# Mutating a nanobody against a halobacterial nucleic acid-binding protein

The surface that the nanobody covered on its target, a nucleic acid-binding protein from Halobacteria, was built mostly of helices and nearby loops. It mixed nonpolar leucine and proline side chains with histidines and positively charged arginines. All structures and binding effects described here were computed, not measured.

Target sequence: MPTAVVTDTGPIIHLAEADALSLLSVFDEIHIPDAVLGELEAGTVPTGVDDLDAEIREVTSTEDPYPDLDPGETAALRLAERTETILLTDDLDARTVAADRGVEVHGSIGVVLYAYSNDRLDSDDAKTLLQALHRDTTLYLAKPLLNHAIRLVEQDESGW

Starting nanobody: EVQLVESGGGLVQAGGSLRLSCAASGFTISSATLDWYRQAPGKQRVVVASIDEEGDTDYSNSVKGRFTISRDNAKNTVYLQMNSLKPEDTAVYYCAAIKLPPGFGEYDYWGQGTQVTVSS

Predicted structure:
Amino acid sequence: MPTAVVTDTGPIIHLAEADALSLLSVFDEIHIPDAVLGELEAGTVPTGVDDLDAEIREVTSTEDPYPDLDPGETAALRLAERTETILLTDDLDARTVAADRGVEVHGSIGVVLYAYSNDRLDSDDAKTLLQALHRDTTLYLAKPLLNHAIRLVEQDESGW
Amino acid sequence: EVQLVESGGGLVQAGGSLRLSCAASGFTISSATLDWYRQAPGKQRVVVASIDEEGDTDYSNSVKGRFTISRDNAKNTVYLQMNSLKPEDTAVYYCAAIKLPPGFGEYDYWGQGTQVTVSS
Repeated sequence: MPTAVVTDTGPIIHLAEADALSLLSVFDEIHIPDAVLGELEAGTVPTGVDDLDAEIREVTSTEDPYPDLDPGETAALRLAERTETILLTDDLDARTVAADRGVEVHGSIGVVLYAYSNDRLDSDDAKTLLQALHRDTTLYLAKPLLNHAIRLVEQDESGW
Repeated sequence: EVQLVESGGGLVQAGGSLRLSCAASGFTISSATLDWYRQAPGKQRVVVASIDEEGDTDYSNSVKGRFTISRDNAKNTVYLQMNSLKPEDTAVYYCAAIKLPPGFGEYDYWGQGTQVTVSS
């Protein structure tokens, strides 16, 4: 089954800050809600967004079941829920709401681990990128979680 | 069903101590990173303590030296010992478990929270 994702602004920004935006291409389909694209365009659009083979999706809901989420997060979650698609977000409130509504949700660390497991990154590159997410981006990433992710990669490289 | 249940919150005088517990069911915590977050009234939820699957910890600057996170894998429970409490520690405290399954992703599970109120 092809792996499709809906992403909000967070993973796009954080992966771009780590020079790894192209990792999103590990997914067979990338959906970006129009509200998310609008948020990116209101700031500085990261280099490489145009190179993603992503589908821009109009999300025209007037219902707001997610009062603590911004418009981009709301659009991404609604699209992911409606289409039963994986949501990518680094926002804690969005991740909580997604989980409560049964939407599979992952963040930027999950993207790196998925790319590693699909041979788009070797072990050394995956570990370096996880460290870059912690060191070089606006993503909050606690050191214990970083070390956990690095050990997961290391355990796999020593396996068969 | 995965469930995290916090307990141990309450009202305490400044300078006092509390110990929070978070009991997990539906999964074993041994392979998870465990965090305590707090959310003060009108503010965003922020992490205060984190412990990885091997027992290594990290703390926010605001609680470092006063709070201690620990895990008891045999009891499937994570703890937060809070000493030298200040009124600014007043918040709802949430435990979270972060699982990194082989092959994809990161999954978080959250408790419902326990109120801690520190009076001056």

Residues are numbered sequentially along each chain, not by an antibody scheme. At the start, the binder's CDR1 and CDR2 loops lay against the target helix bearing P144, L145, H148 and R151. CDR3 reached from that helix to target R95, E104 and H106, while the framework covered target L92 and Y140.

Trial 1. With E53R + G103K, predicted affinity fell far below that of the starting design. In CDR2, E53 had rested against target H148 and formed a salt bridge with R151, while the backbone of G103 in CDR3 had hydrogen-bonded to target S117. The variant could not be placed reliably. Charge repulsion or crowding at the former glycine may have been responsible.

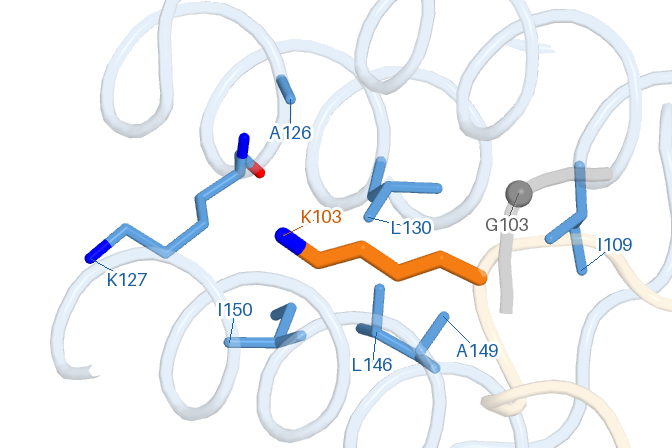
Binder G103K near target I109, L130 and L146, with the old side chain gray, the new one orange and target residues blue. Throughout, dashed lines are the polar contacts of just the one model drawn; the text follows the consensus of the predictions, so the two can differ.

Trial 2. E53K + D58I, also made on the starting design, decreased predicted affinity sharply. These CDR2 mutations reversed the charge facing target R151 and replaced the aspartate beside target P144 with a branched, nonpolar side chain. No dependable pose emerged, so poor charge matching remained only a possible explanation.

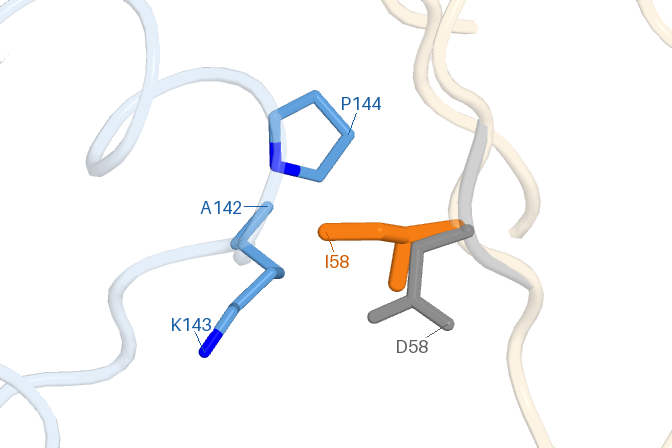
Binder D58I with target A142, K143 and P144.

Trial 3. A32L + S50E brought a steep fall in predicted affinity. A32 in CDR1 had only grazed target H148, and S50 in CDR2 had sat against target P144. Both replacements were larger and may not have fitted, though their contacts could not be established.

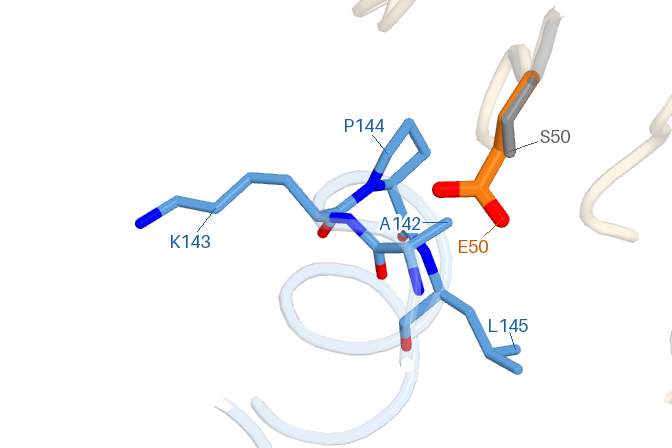
Binder S50E with target A142, K143, P144 and L145.

Trial 4. After D58P + F104M, predicted affinity decreased greatly. Binder F104 in CDR3 had nestled among target F27, I86, H106 and Y114, and binder D58 had touched P144. The new binding geometry was uncertain. Methionine lacks a flat aromatic face and proline restricts the backbone, so either could have disturbed the fit.

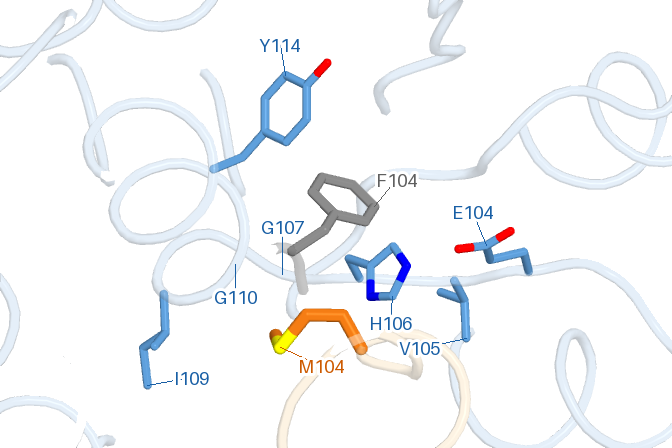
Binder F104M with target H106, I109 and Y114.

Trial 5. With I51V + E106Q, predicted affinity rose. Position 51 in CDR2 stayed marginal to target P144. In CDR3, Q106 kept the backbone hydrogen bonds to target R95 and H106 and added packing against I109, but gave up the R95 salt bridge and hydrogen bonds to the target backbone at G107 and G110. Framework W110 gained a hydrogen bond to target T96. A neutral amide may be easier to bury here than a charge, although neither mutation was tested alone. Both were carried forward.

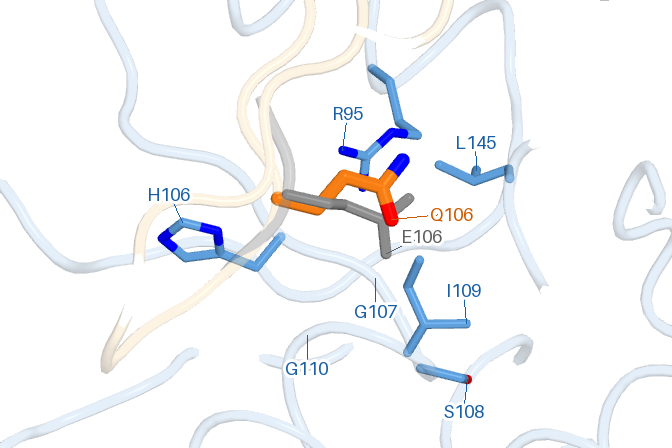
Binder E106Q with target R95, H106, G107, I109 and G110.

Trial 6. E54R + Y107R left predicted affinity about level with the best design so far. In CDR2, R54 replaced a salt bridge to target R151 with a close approach of like charges. In CDR3, R107 formed a salt bridge to target E104, replacing tyrosine's hydrogen bond to that residue and its contact with H106. Binder Q106 also lost its backbone bond to target R95. Gains and losses may have cancelled, and the pair was not kept.

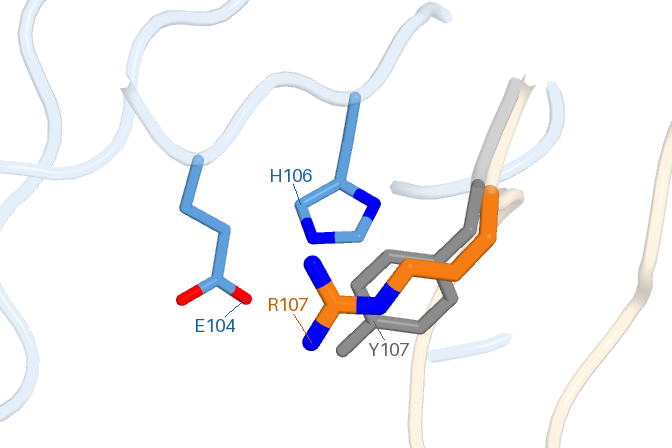
Binder Y107R with target E104 and H106.

Trial 7. E53Y + G103A produced a large decrease in predicted affinity. Tyrosine could not reproduce the salt bridge from binder E53 to target R151, and alanine added a methyl group where the binder backbone had bonded to target S117. The loop may need glycine's flexibility, but without a trustworthy pose the cause stayed open.

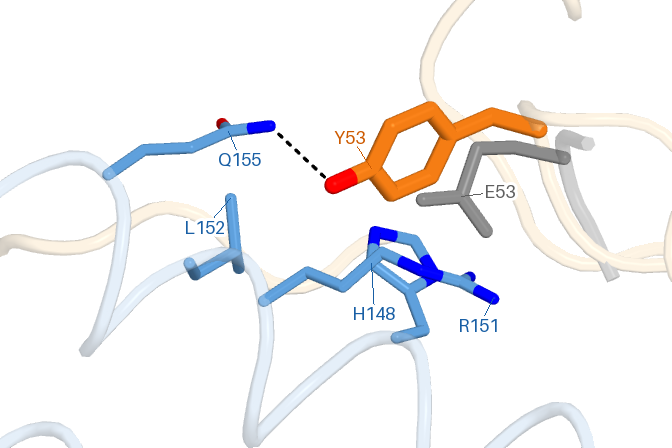
Binder E53Y with target H148, R151, L152 and Q155.

Trial 8. When T33K + Q106D was tried, predicted affinity fell steeply. T33 in CDR1 had touched target P144 and L145 and hydrogen-bonded to H148, a site that may be too confined for a long, charged lysine. Aspartate shortened binder residue 106 and returned a negative charge near target R95 and I109. The complex was too uncertain to show new contacts.

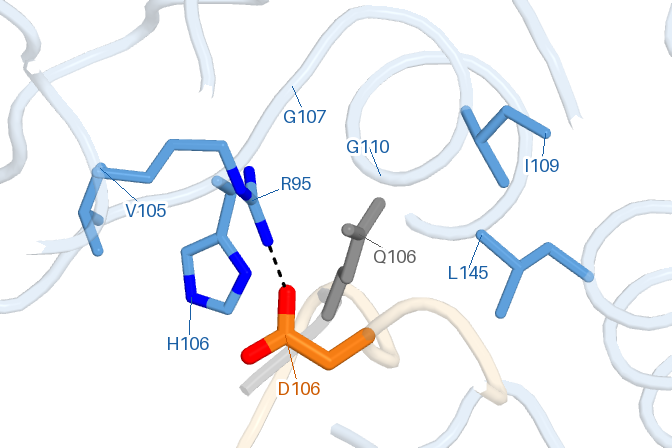
Binder Q106D with target R95, H106 and I109.

Trial 9. V51L + Y107D decreased predicted affinity by a wide margin. Binder residue 51 still only brushed target P144. Binder Y107 had hydrogen-bonded to target E104 and leaned on H106, whereas D107 made no lasting contact. Losing the ring and bringing an acid near E104 plausibly hurt, though leucine may also have altered the binder's internal packing.

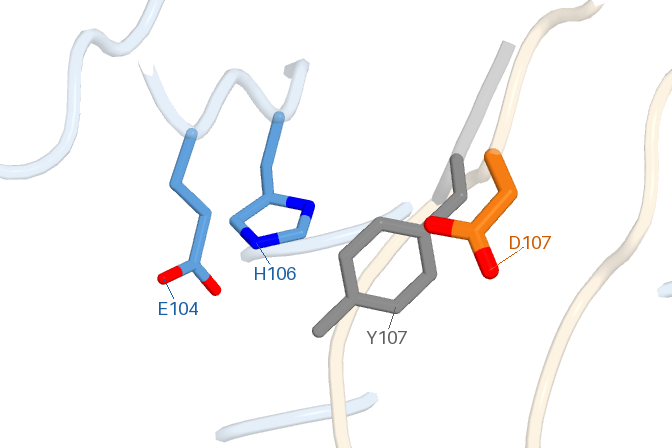
Binder Y107D with target E104 and H106.

Trial 10. With L100W + F104A, predicted affinity fell heavily. L100 in CDR3 had fitted against target L145, H148 and A149, and binder F104 had supplied aromatic packing. No reliable pose was found. Tryptophan may have overfilled one site while alanine left the other underfilled.

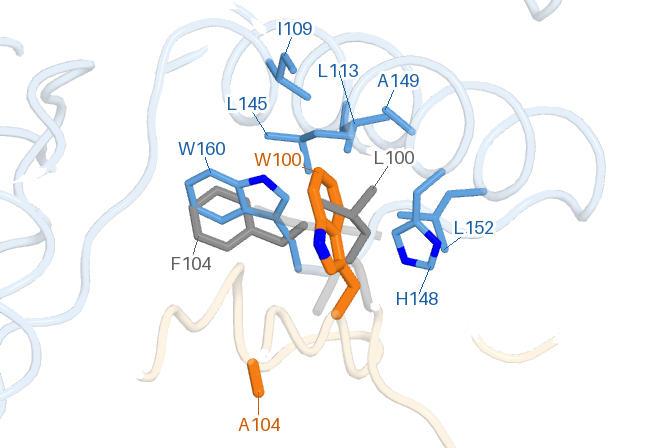
Binder L100W + F104A with target L113, L145, H148, A149 and L152.

Trial 11. V51M + Q106S led to a large fall in predicted affinity. M51 remained at the fringe of target P144. S106 hydrogen-bonded to target R95 and kept the backbone bond to H106, but lacked glutamine's packing against R95 and I109. Binder S31 also lost its backbone bond to target H148. Serine may have been too short to fill the site, although an effect of methionine could not be excluded.

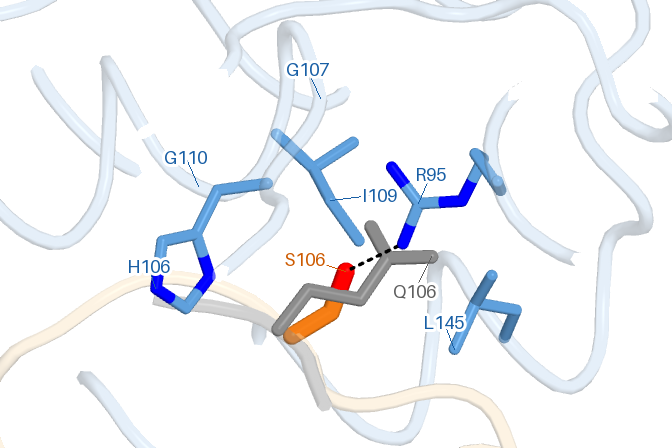
Binder Q106S with target R95, H106 and I109.

Trial 12. Following S50K + L100Q, predicted affinity decreased sharply. Lysine put length and charge where a small serine had met target P144. Glutamine put a polar amide where leucine had covered target L145, H148 and A149. Either might suit this largely nonpolar patch poorly, but the variant's position on the target was unresolved.

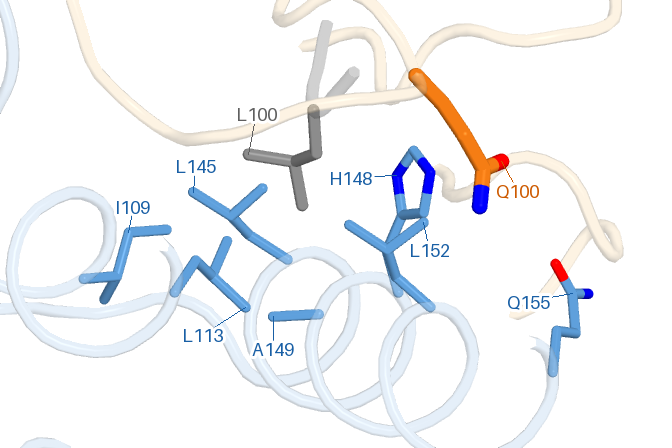
Binder L100Q with target L113, L145, H148 and A149.

Trial 13. T33V + D52N increased predicted affinity. V33 kept the contacts with target P144 and L145 and exchanged the hydrogen bond to H148 for packing. N52 in CDR2 traded the salt bridge with target R151 for a hydrogen bond to the P144 backbone. Binder E53 and D56 gained hydrogen bonds to target H148 and N147, respectively, and framework R45 met target L92, while binder W110 lost contact with T96. Both mutations preserved side-chain shape while shedding polarity or charge, which may suit this helix face. The pair joined I51V + E106Q in the best design so far.

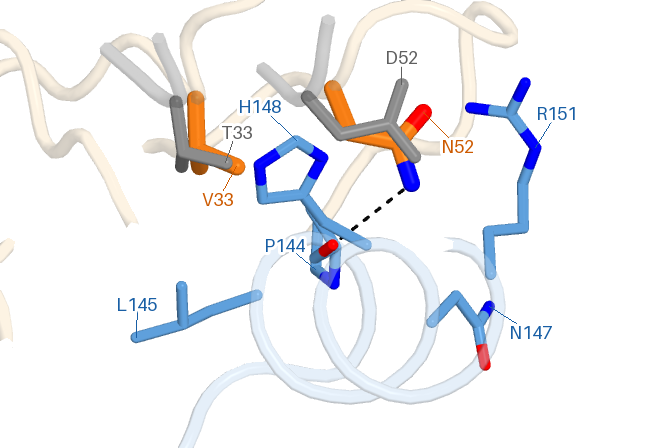
Binder T33V + D52N with target P144, L145, N147, H148 and R151.

Trial 14. With V33N + N52M at the same positions, predicted affinity fell greatly. Asparagine placed a polar group where valine had lain on target P144, L145 and H148, and methionine lacked the amide suited to bonding with the P144 backbone. These were plausible causes only, since no convincing complex emerged.

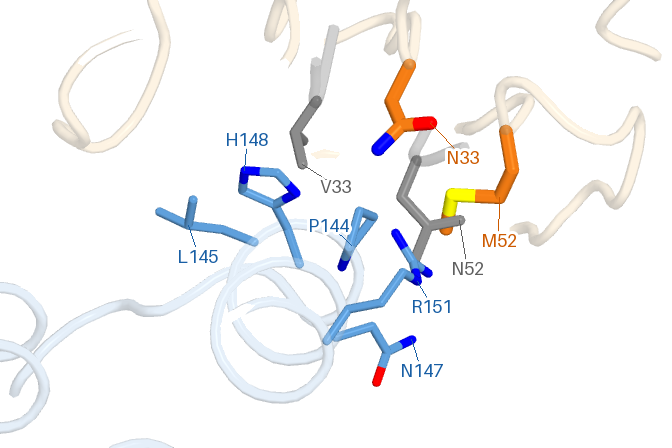
Binder V33N + N52M with target P144, L145, H148 and R151.

Trial 15. After V51I + D58E, predicted affinity rose. Position 51 returned to isoleucine, still hardly touching target P144. Whereas binder D58 had simply rested on P144, E58 also contacted target A142 and hydrogen-bonded to Y140 and the K143 backbone. The extra methylene probably brought these partners within reach, though isoleucine may have contributed. Both mutations were kept.

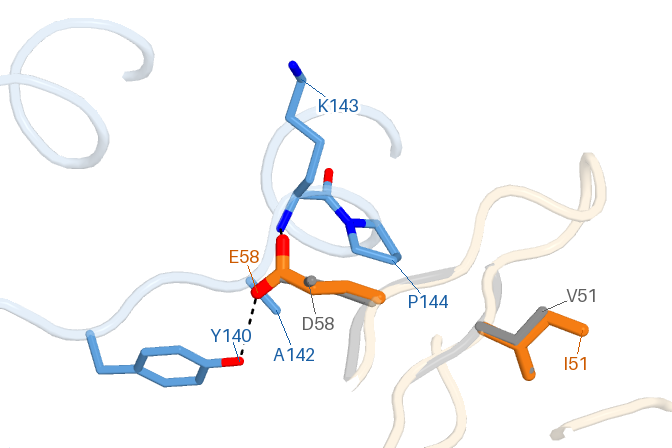
Binder V51I + D58E with target Y140, A142, K143 and P144.

Trial 16. E53Y + Q106L decreased predicted affinity far below that of the best design so far. Binder E53 had made a hydrogen bond to target H148 and a salt bridge to R151, while binder Q106 had lain against target R95. The variant had no dependable pose. Losing the acid, or setting a nonpolar leucine beside arginine, could have been costly.

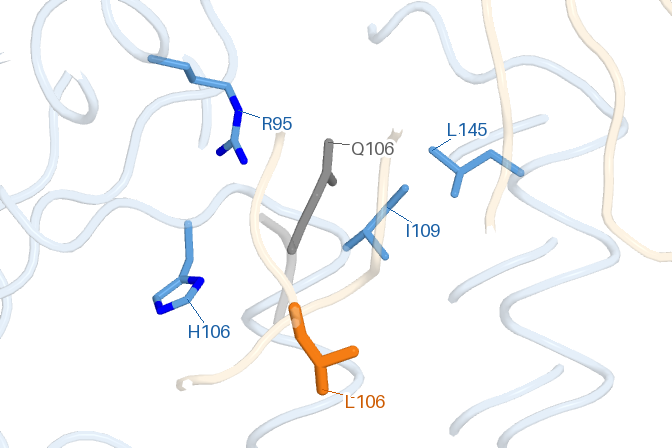
Binder Q106L with target R95, H106, I109 and L145.

The best design overall came from trial 15 and carried T33V + D52N + D58E + E106Q, with position 51 back at isoleucine. Its predicted affinity was far above that of the start, and its interface was modelled with moderate confidence.

Final nanobody: EVQLVESGGGLVQAGGSLRLSCAASGFTISSAVLDWYRQAPGKQRVVVASINEEGDTEYSNSVKGRFTISRDNAKNTVYLQMNSLKPEDTAVYYCAAIKLPPGFGQYDYWGQGTQVTVSS

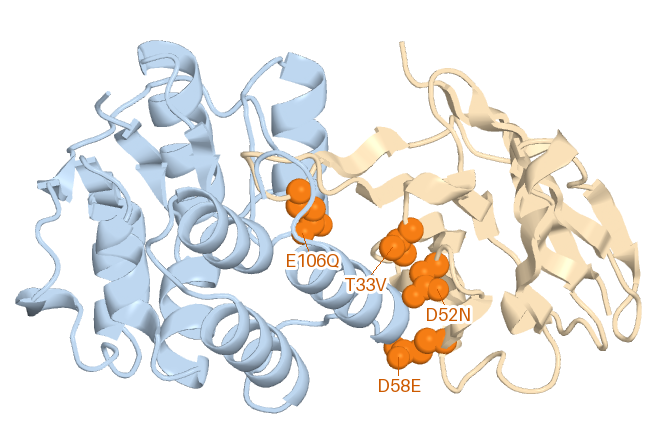
The whole final complex, with the target pale blue, the binder pale orange and side chains that differ from the start as orange spheres.

Because mutations always came in pairs, the preferences of single positions remained inferences. Along the target helix from P144 to L152, the predictions favored moderately sized nonpolar binder residues, V33 and L100, together with a small S50. Around them, they favored polar binder groups with the reach to meet a partner: N52 for the P144 backbone, E53 for H148 and R151, and E58 for Y140 and the K143 backbone.

Around target R95, E104 and H106, the favored CDR3 offered an aromatic F104, a neutral but polar Q106, a hydrogen-bonding Y107 and an acidic D108. Framework Y37, R45 and W110 covered target L92.

Overall, the predictions favored modest changes of length or polarity, even at the cost of a salt bridge. They disfavored binders that lost the acid at 53, placed long charged residues at 33 or 50, replaced G103, L100 or F104, made residue 106 short or nonpolar, or put an acid at 107 opposite target E104.